# Binding a polar patch on elongation factor 1-beta

How does a small protein grip a surface that water already suits? This site on the GST C-terminal domain of chicken elongation factor 1-beta mixes charged and polar groups with aromatic rings, spread over helices and loops. A binder must make up for the water it displaces from them.

The target sequence: GFGDLKSAAGLRVLNDFLADKSYIEGYVPSQADIAVFEAVGAPPPADLFHALRWYNHIKSYEKEKASLPGVKKALGKYGPADV

The starting design, a 94-residue minibinder: SEKEKLKKEYKELKKETIELIKKLEELLPEVKSEKDKRKVKRAIRKANAVLSFLIKDREFNKDNVKKLRKELRSSKMKFLVIKRRAEEIRKLNQ

The two are predicted to dock like this:
Amino acid sequence: GFGDLKSAAGLRVLNDFLADKSYIEGYVPSQADIAVFEAVGAPPPADLFHALRWYNHIKSYEKEKASLPGVKKALGKYGPADV
Amino acid sequence: SEKEKLKKEYKELKKETIELIKKLEELLPEVKSEKDKRKVKRAIRKANAVLSFLIKDREFNKDNVKKLRKELRSSKMKFLVIKRRAEEIRKLNQ
Repeated sequence: GFGDLKSAAGLRVLNDFLADKSYIEGYVPSQADIAVFEAVGAPPPADLFHALRWYNHIKSYEKEKASLPGVKKALGKYGPADV
Repeated sequence: SEKEKLKKEYKELKKETIELIKKLEELLPEVKSEKDKRKVKRAIRKANAVLSFLIKDREFNKDNVKKLRKELRSSKMKFLVIKRRAEEIRKLNQ
């Protein structure tokens, strides 16, 4: 999980997770990205470069979001495994 | 070895692709032409697809490196043309 995606701590976890990924799950835009995007709710700060890159990319699918593949999971299921 | 050289090239291509995405995103708000905005948006989508492929592919083959370098060079040229055009328009409107 990412923790609280409205907080600086959660956005940092998201940013680090996305450093070597284009998408939350898999290799194409999916419902996983939409779920996390909606939870984030606003553009991340610019110093969180990977999260902002990802956010802007997923935003570009706004008109297509219903047609993206996959099934949304509980937010805690996405991102790094809990330690 | 040839495989280690190709892995290094994939790593370099990934870094270059991420940097291109950053430049395209920074350019987008400066672009006034709707035609050029669509070109920049399409370029960003294409670059993100390239990044995803570079992360996914474990074959590390020479043909993919050659193809992706050609694609990246083309996208960088489009970036430069659109950036120059946006700067010229901005100067005319001052």

None of these binders has been made or tested, so structures and binding effects alike are predictions. Each mutant is built on the best design so far, called the baseline, and compared with it.

## The two helices and the adjoining loop

Glu25, on the binder's first helix, rests against the target's Asn56. What happens to binding with serine in place of Glu25? It is predicted to go down. No reliable bound arrangement emerges, perhaps because serine lacks glutamate's reach and charge.

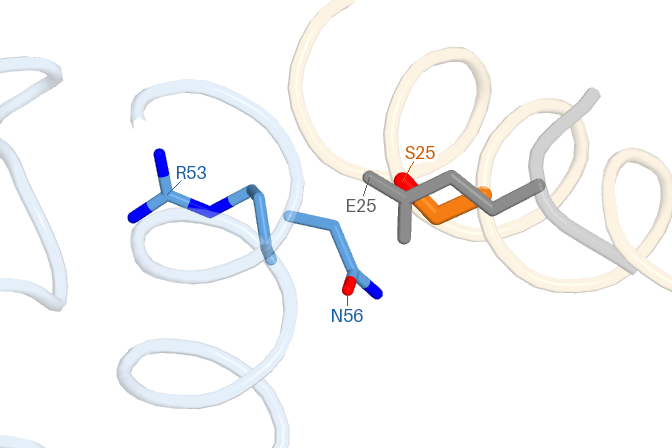
Serine in place of Glu25 near the target's Arg53 and Asn56, with the old side chain gray, the new one orange and target residues blue. Throughout, dashed lines are the polar contacts of just the one model drawn; the discussion ignores those that don't recur across predictions.

On the binder's second helix, Ser52 touches the target's Tyr23 and hydrogen-bonds to the backbone of its Tyr27. Does a mutant with threonine in place of Ser52 bind less or more avidly? Less avidly, by prediction, and its placement is uncertain. Threonine keeps the hydroxyl, so its extra methyl group may crowd a snug spot.

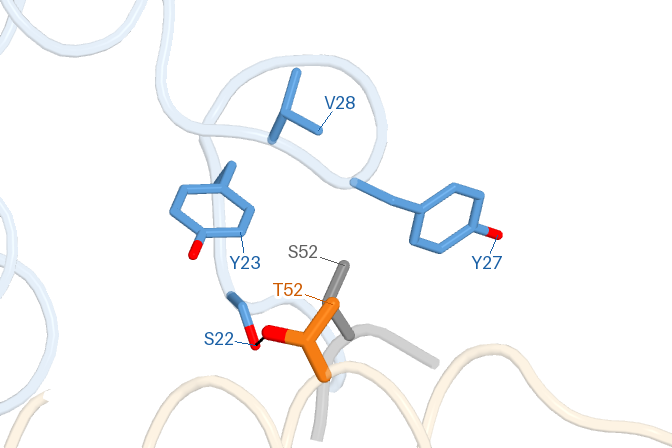
Threonine in place of Ser52, with the target's Ser22, Tyr23, Tyr27 and Val28.

The binder's loop residue Lys56 lies against the target's Tyr27. With arginine in place of Lys56, should we expect improvement? No, expect a decline. The complex is poorly defined despite the conserved charge, suggesting that side-chain shape matters here.

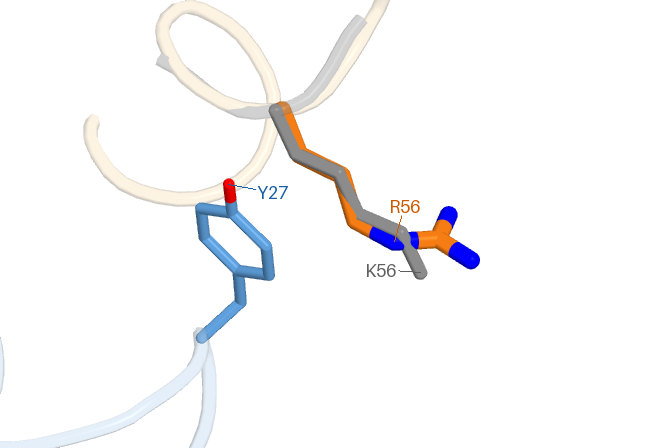
Arginine in place of Lys56, overlaid on the baseline's pose beside the target's Tyr27.

The binder's Ile55 contacts the target's Asp20 and Lys21. Is leucine in place of Ile55 likely to hurt the interaction? Yes, it is predicted to. The mutant finds no convincing fit, possibly because moving the branch changes the shape while offering these charged neighbors nothing polar.

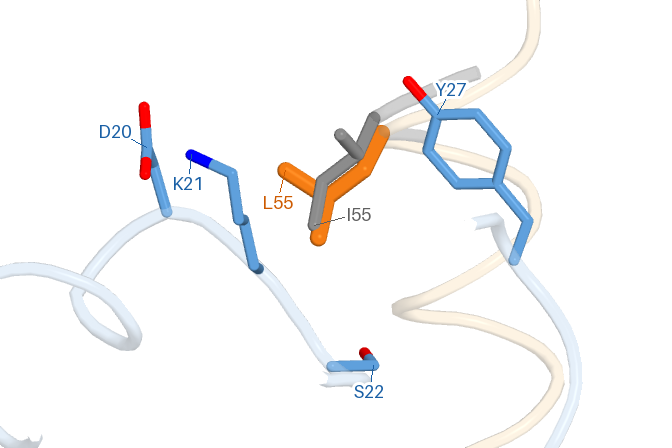
Leucine in place of Ile55, with the target's Asp20, Lys21, Ser22 and Tyr27.

Return to the binder's Lys56 and its contact with the target's Tyr27. Does glycine in place of Lys56 give a tighter hold? Seemingly not; the modelled grip loosens, with no dependable docking. Glycine leaves no side chain to cover the ring and may make the loop floppier.

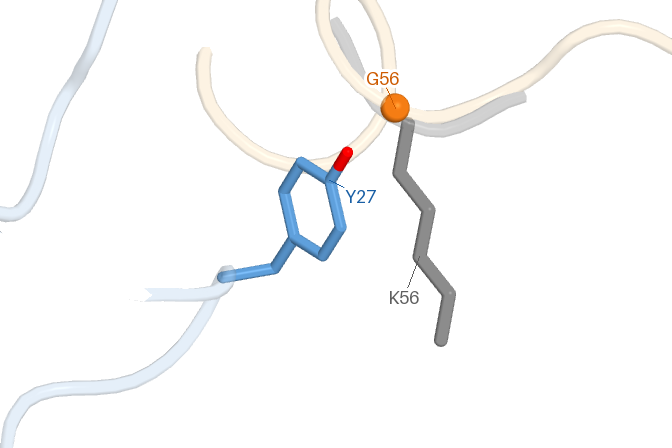
Glycine in place of Lys56, overlaid on the baseline's pose beside the target's Tyr27.

The binder's Lys22 leans on the target's Phe49. What happens with glutamine in place of Lys22? Predicted binding stays about the same, and the baseline keeps lysine. Glutamine also touches Phe49, so the positive charge appears dispensable.

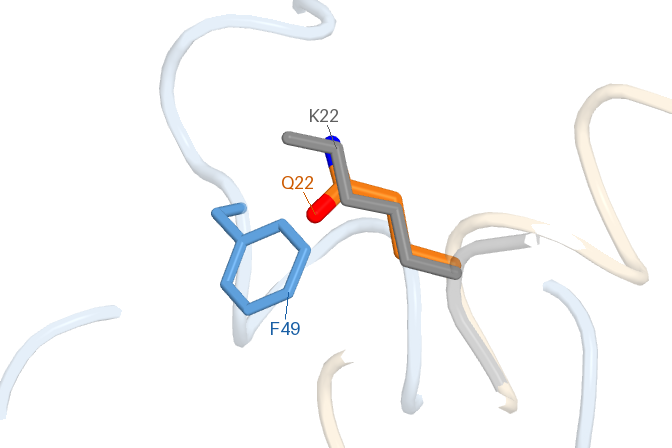
Glutamine in place of Lys22, with the target's Phe49.

The binder's Arg45 engages a target helix, hydrogen-bonding to the Ser60 backbone, resting on Tyr61 and forming a salt bridge with Glu64. Would serine in place of Arg45 make binding less or more avid? Less avid, the prediction says. No clear binding mode remains, and serine is probably too short to reach those partners.

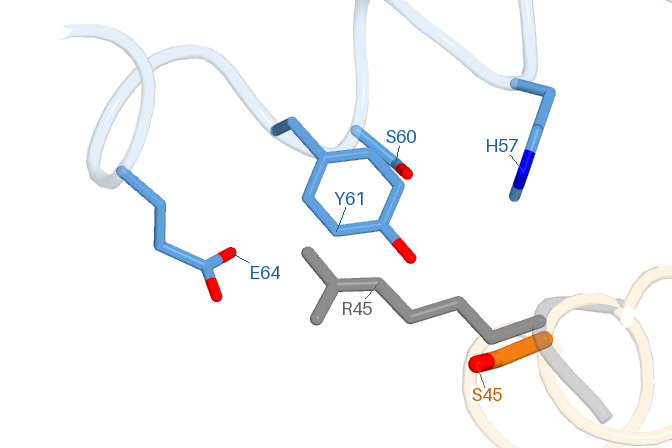
Serine in place of Arg45, overlaid on the baseline's pose with the target's His57, Ser60, Tyr61 and Glu64.

The binder's Glu25 still meets the target's Asn56. If we introduce lysine in place of Glu25, should the binder improve? No, expect weaker binding. Its position on the target becomes uncertain, and repulsion from the target's nearby Arg53 could contribute.

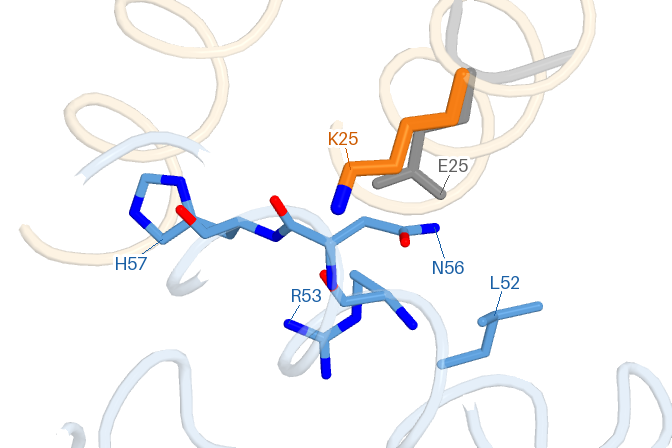
Lysine in place of Glu25, overlaid on the baseline's pose with the target's Leu52, Arg53, Asn56 and His57.

The binder's Ile55 presents only hydrocarbon to the target's Asp20 and Lys21. Is asparagine in place of Ile55 likely to hurt? No, it is predicted to help, and this mutant becomes the baseline. Asn55 touches Asp20, while the binder's Asn48 loses its hydrogen bond to the target's His57. An amide plausibly suits this polar loop better than isoleucine or leucine does.

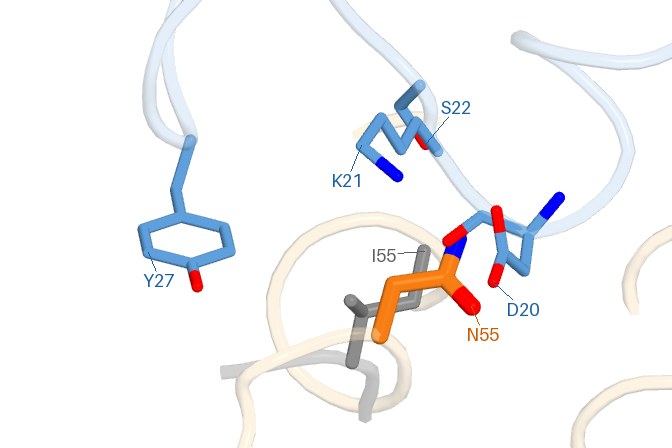
Asparagine in place of Ile55, with the target's Asp20, Lys21, Ser22 and Tyr27.

## Around the target's rings and Arg53

In this baseline, the binder's Lys22 still touches the target's Phe49. Does glutamate in place of Lys22 tighten the hold? Seemingly not; the computed grip loosens. Glu22 has no lasting contact, and the target's Ser22 trades a hydrogen bond with the binder's Ser52 backbone for bonds with its Asn48. Since glutamine is tolerated in the starting design, the negative charge may be responsible.

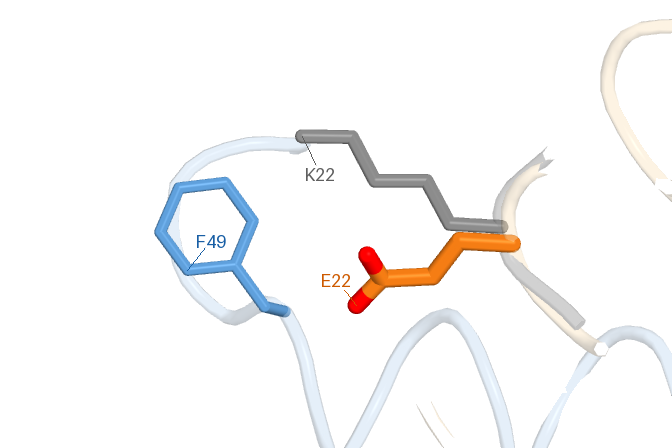
Glutamate in place of Lys22, with the target's Phe49.

The binder's Asn48 sits against the target's His57. What happens to binding with aspartate in place of Asn48? It is predicted to fall sharply, leaving no trustworthy arrangement. The shapes are similar, which suggests a cost for partly burying a charge or losing a hydrogen-bond donor.

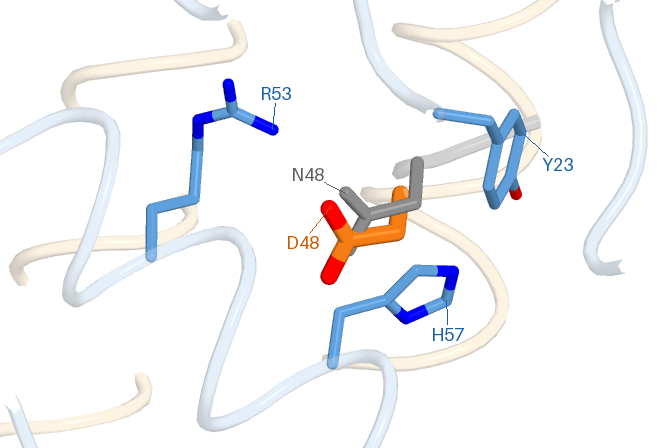
Aspartate in place of Asn48, with the target's Tyr23, Arg53 and His57.

The binder's Arg45 spans the target's Ser60, Tyr61 and Glu64. With lysine in place of Arg45, does the mutant bind less or more avidly? Far less avidly, by prediction. Lysine only grazes Ser60 and Tyr61, and the salt bridge is gone. Charge alone apparently cannot replace arginine's flat guanidinium group, which donates hydrogen bonds in several directions.

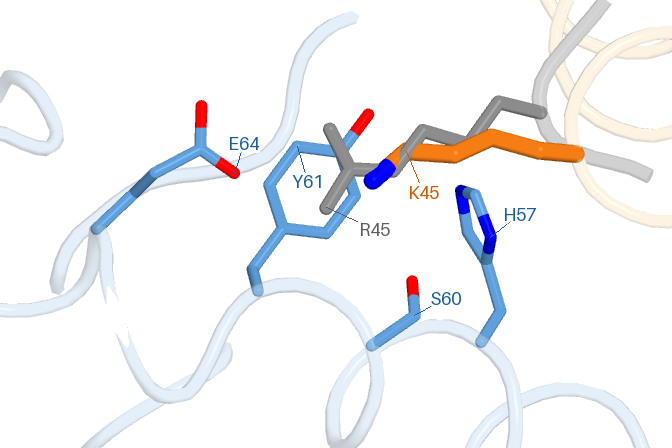
Lysine in place of Arg45, with the target's His57, Ser60, Tyr61 and Glu64.

The binder's Glu25 now just brushes the target's Arg53 and Asn56. Should we expect isoleucine in place of Glu25 to improve matters? No, expect a steep decline. The binder has no settled placement. So light a contact hardly explains this, though serine, lysine and isoleucine all remove a negative charge that may complement Arg53.

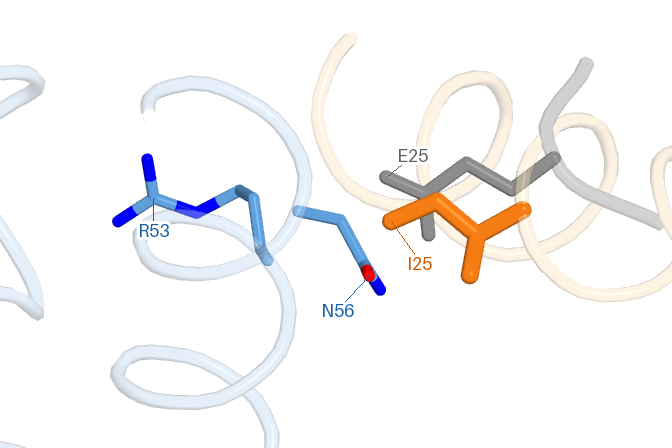
Isoleucine in place of Glu25, with the target's Arg53 and Asn56.

The binder's Lys56 continues to cover the target's Tyr27. Is glutamate in place of Lys56 likely to hurt? Yes, the predicted loss is large. Glu56 still touches the ring, and the binder's Asn48 regains its hydrogen bond to the target's His57, so the contacts do not explain the result. Lysine's charge and slender shape may both matter.

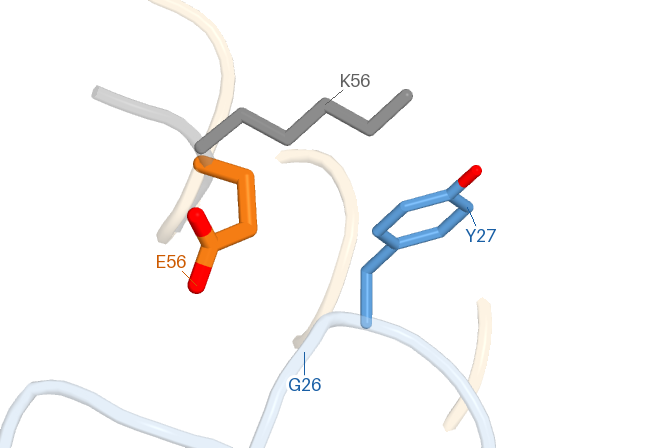
Glutamate in place of Lys56, with the target's Gly26 and Tyr27.

The binder's Ile21 nestles against the target's Arg53. Does tyrosine in place of Ile21 hold the target more tightly? Seemingly not; the modelled grip is much looser. No credible fit emerges, perhaps because the ring is too bulky for this space.

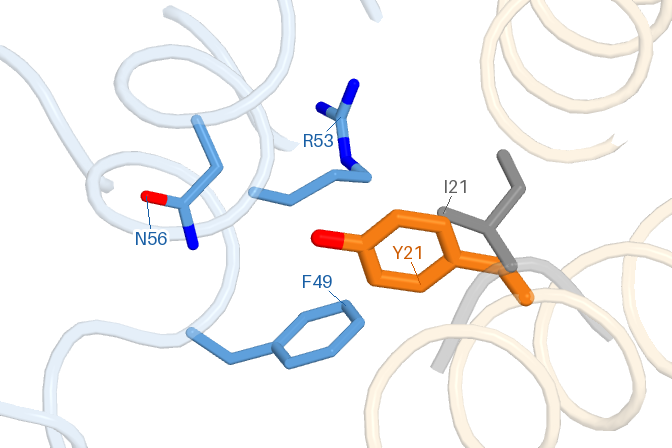
Tyrosine in place of Ile21, with the target's Phe49, Arg53 and Asn56.

Consider again the binder's Asn48, against the target's His57. What happens with histidine in place of Asn48? Predicted binding goes up, and the mutation joins the baseline. His48 touches the target's Ser22, Arg53 and His57, hydrogen-bonding to Ser22 through both backbone and side chain.

Elsewhere, the binder's Ile18 reaches the target's Arg53, and the target's Asp20 gains a salt bridge with the binder's Lys14 and contact with its Leu51. A largely neutral polar ring may fill this space better than asparagine without aspartate's charge.

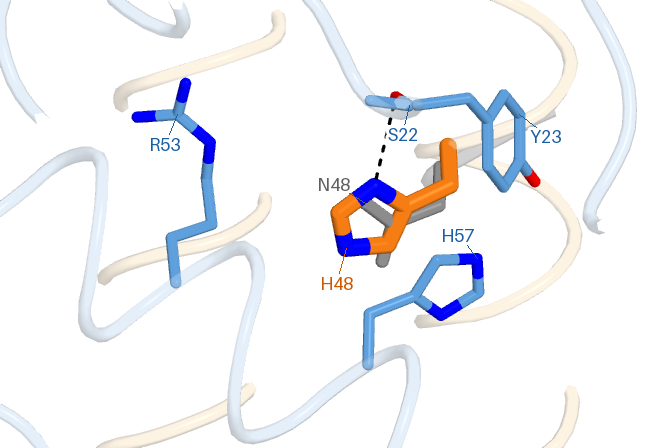
Histidine in place of Asn48, with the target's Ser22, Tyr23, Arg53 and His57.

## The flanks of the interface

The binder's Arg45 retains its contacts with the target's Ser60, Tyr61 and Glu64. Would valine in place of Arg45 make binding less or more avid? Much less avid, as computed, with no well-defined complex. Short, nonpolar valine can supply neither the hydrogen bond nor the salt bridge, which probably accounts for the loss.

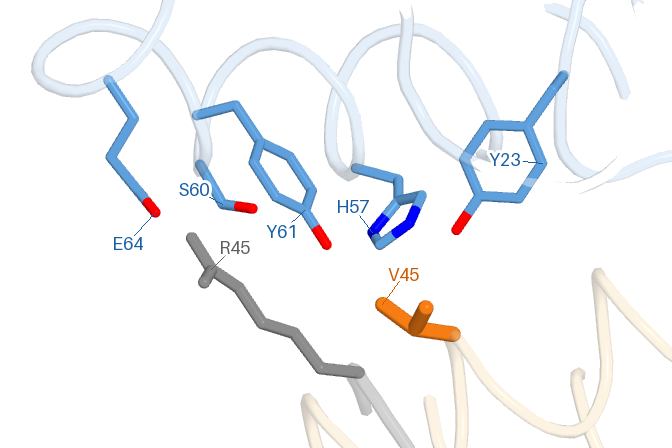
Valine in place of Arg45, overlaid on the baseline's pose with the target's Ser60, Tyr61 and Glu64.

Lys15, on the binder's first helix, has no persistent contact with the target. If we introduce glutamate in place of Lys15, should the binder improve? Yes, improvement is expected, and this mutant becomes the baseline.

Glu15 makes no lasting contact either. The binder's Ser52 backbone regains a hydrogen bond to the target's Ser22, lost when His48 arrives. Meanwhile, the binder's Lys14 loses its salt bridge, and its Ile18 and Lys22 leave the target's Phe49. The effect seems indirect, perhaps through overall charge or helix positioning.

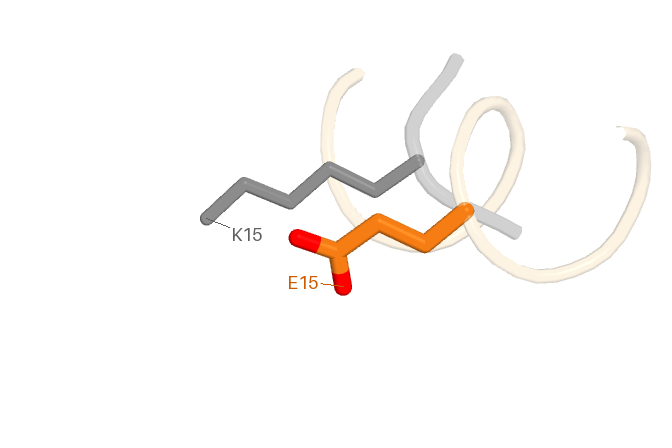
Glutamate in place of Lys15, with no target residue close enough to draw.

The binder's Asn55 now touches the target's Asp20 and Lys21 and hydrogen-bonds to its Ser22. Does isoleucine in place of Asn55 give a tighter hold? Seemingly not; the predicted grip loosens greatly, so asparagine stays.

Isoleucine contacts the target's Asp20, Lys21 and Tyr27, but its side chain cannot hydrogen-bond. The binder's Ser52 also loses its contacts with the target's Ser22 and Tyr23. The binder's Ile18 returns to the target's Phe49 and its Glu25 bonds to the target's Asn56, but these gains apparently cannot replace the polar network around Ser22.

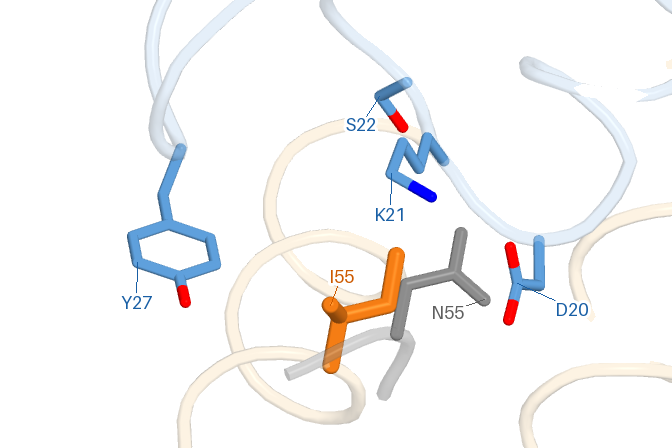
Isoleucine in place of Asn55, with the target's Asp20, Lys21, Ser22 and Tyr27.

## The interface as a whole

The best design carries glutamate in place of Lys15, histidine in place of Asn48 and asparagine in place of Ile55. It is predicted to bind far better than the start, with a confidently modelled interface.

Its sequence: SEKEKLKKEYKELKEETIELIKKLEELLPEVKSEKDKRKVKRAIRKAHAVLSFLNKDREFNKDNVKKLRKELRSSKMKFLVIKRRAEEIRKLNQ

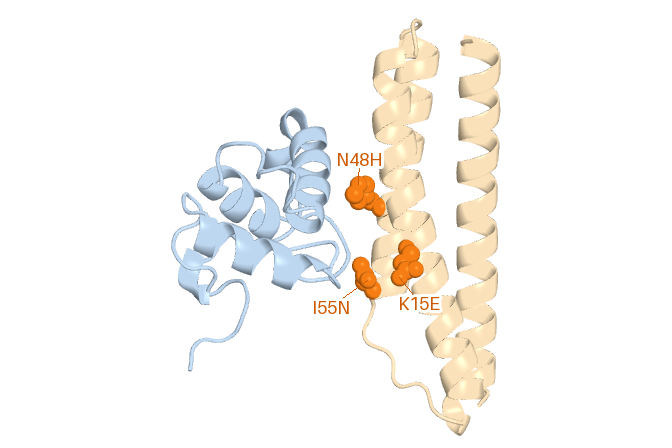
The final complex, with the target pale blue, the binder pale orange and side chains that differ from the start as orange spheres.

The predictions favor an interface carried mainly by the binder's second helix. Arginine at position 45 engages the target's Ser60, Tyr61 and Glu64. Histidine at 48 lies against the target's Arg53 and His57, although its earlier bonds to Ser22 do not persist. Small, polar serine at 52 fits against the target's Tyr23 and bonds to the Tyr27 backbone, while its own backbone and asparagine at 55 both bond to the target's Ser22.

Around that core, the binder's Lys56 covers the target's Tyr27, and the binder's Ile18 and Ile21 meet the target's Arg53. Glutamate is favored at binder positions 15 and 25, even without steady contacts in the final complex.

In the binder, the predictions argue against acidic side chains at 22, 48 and 56, a bulky ring at 21, branched hydrocarbons at 55, glycine at 56 and short side chains at 45. They also discourage trusting chemical resemblance: lysine at 45, threonine at 52 and arginine at 56 all look conservative, yet each is predicted to weaken binding.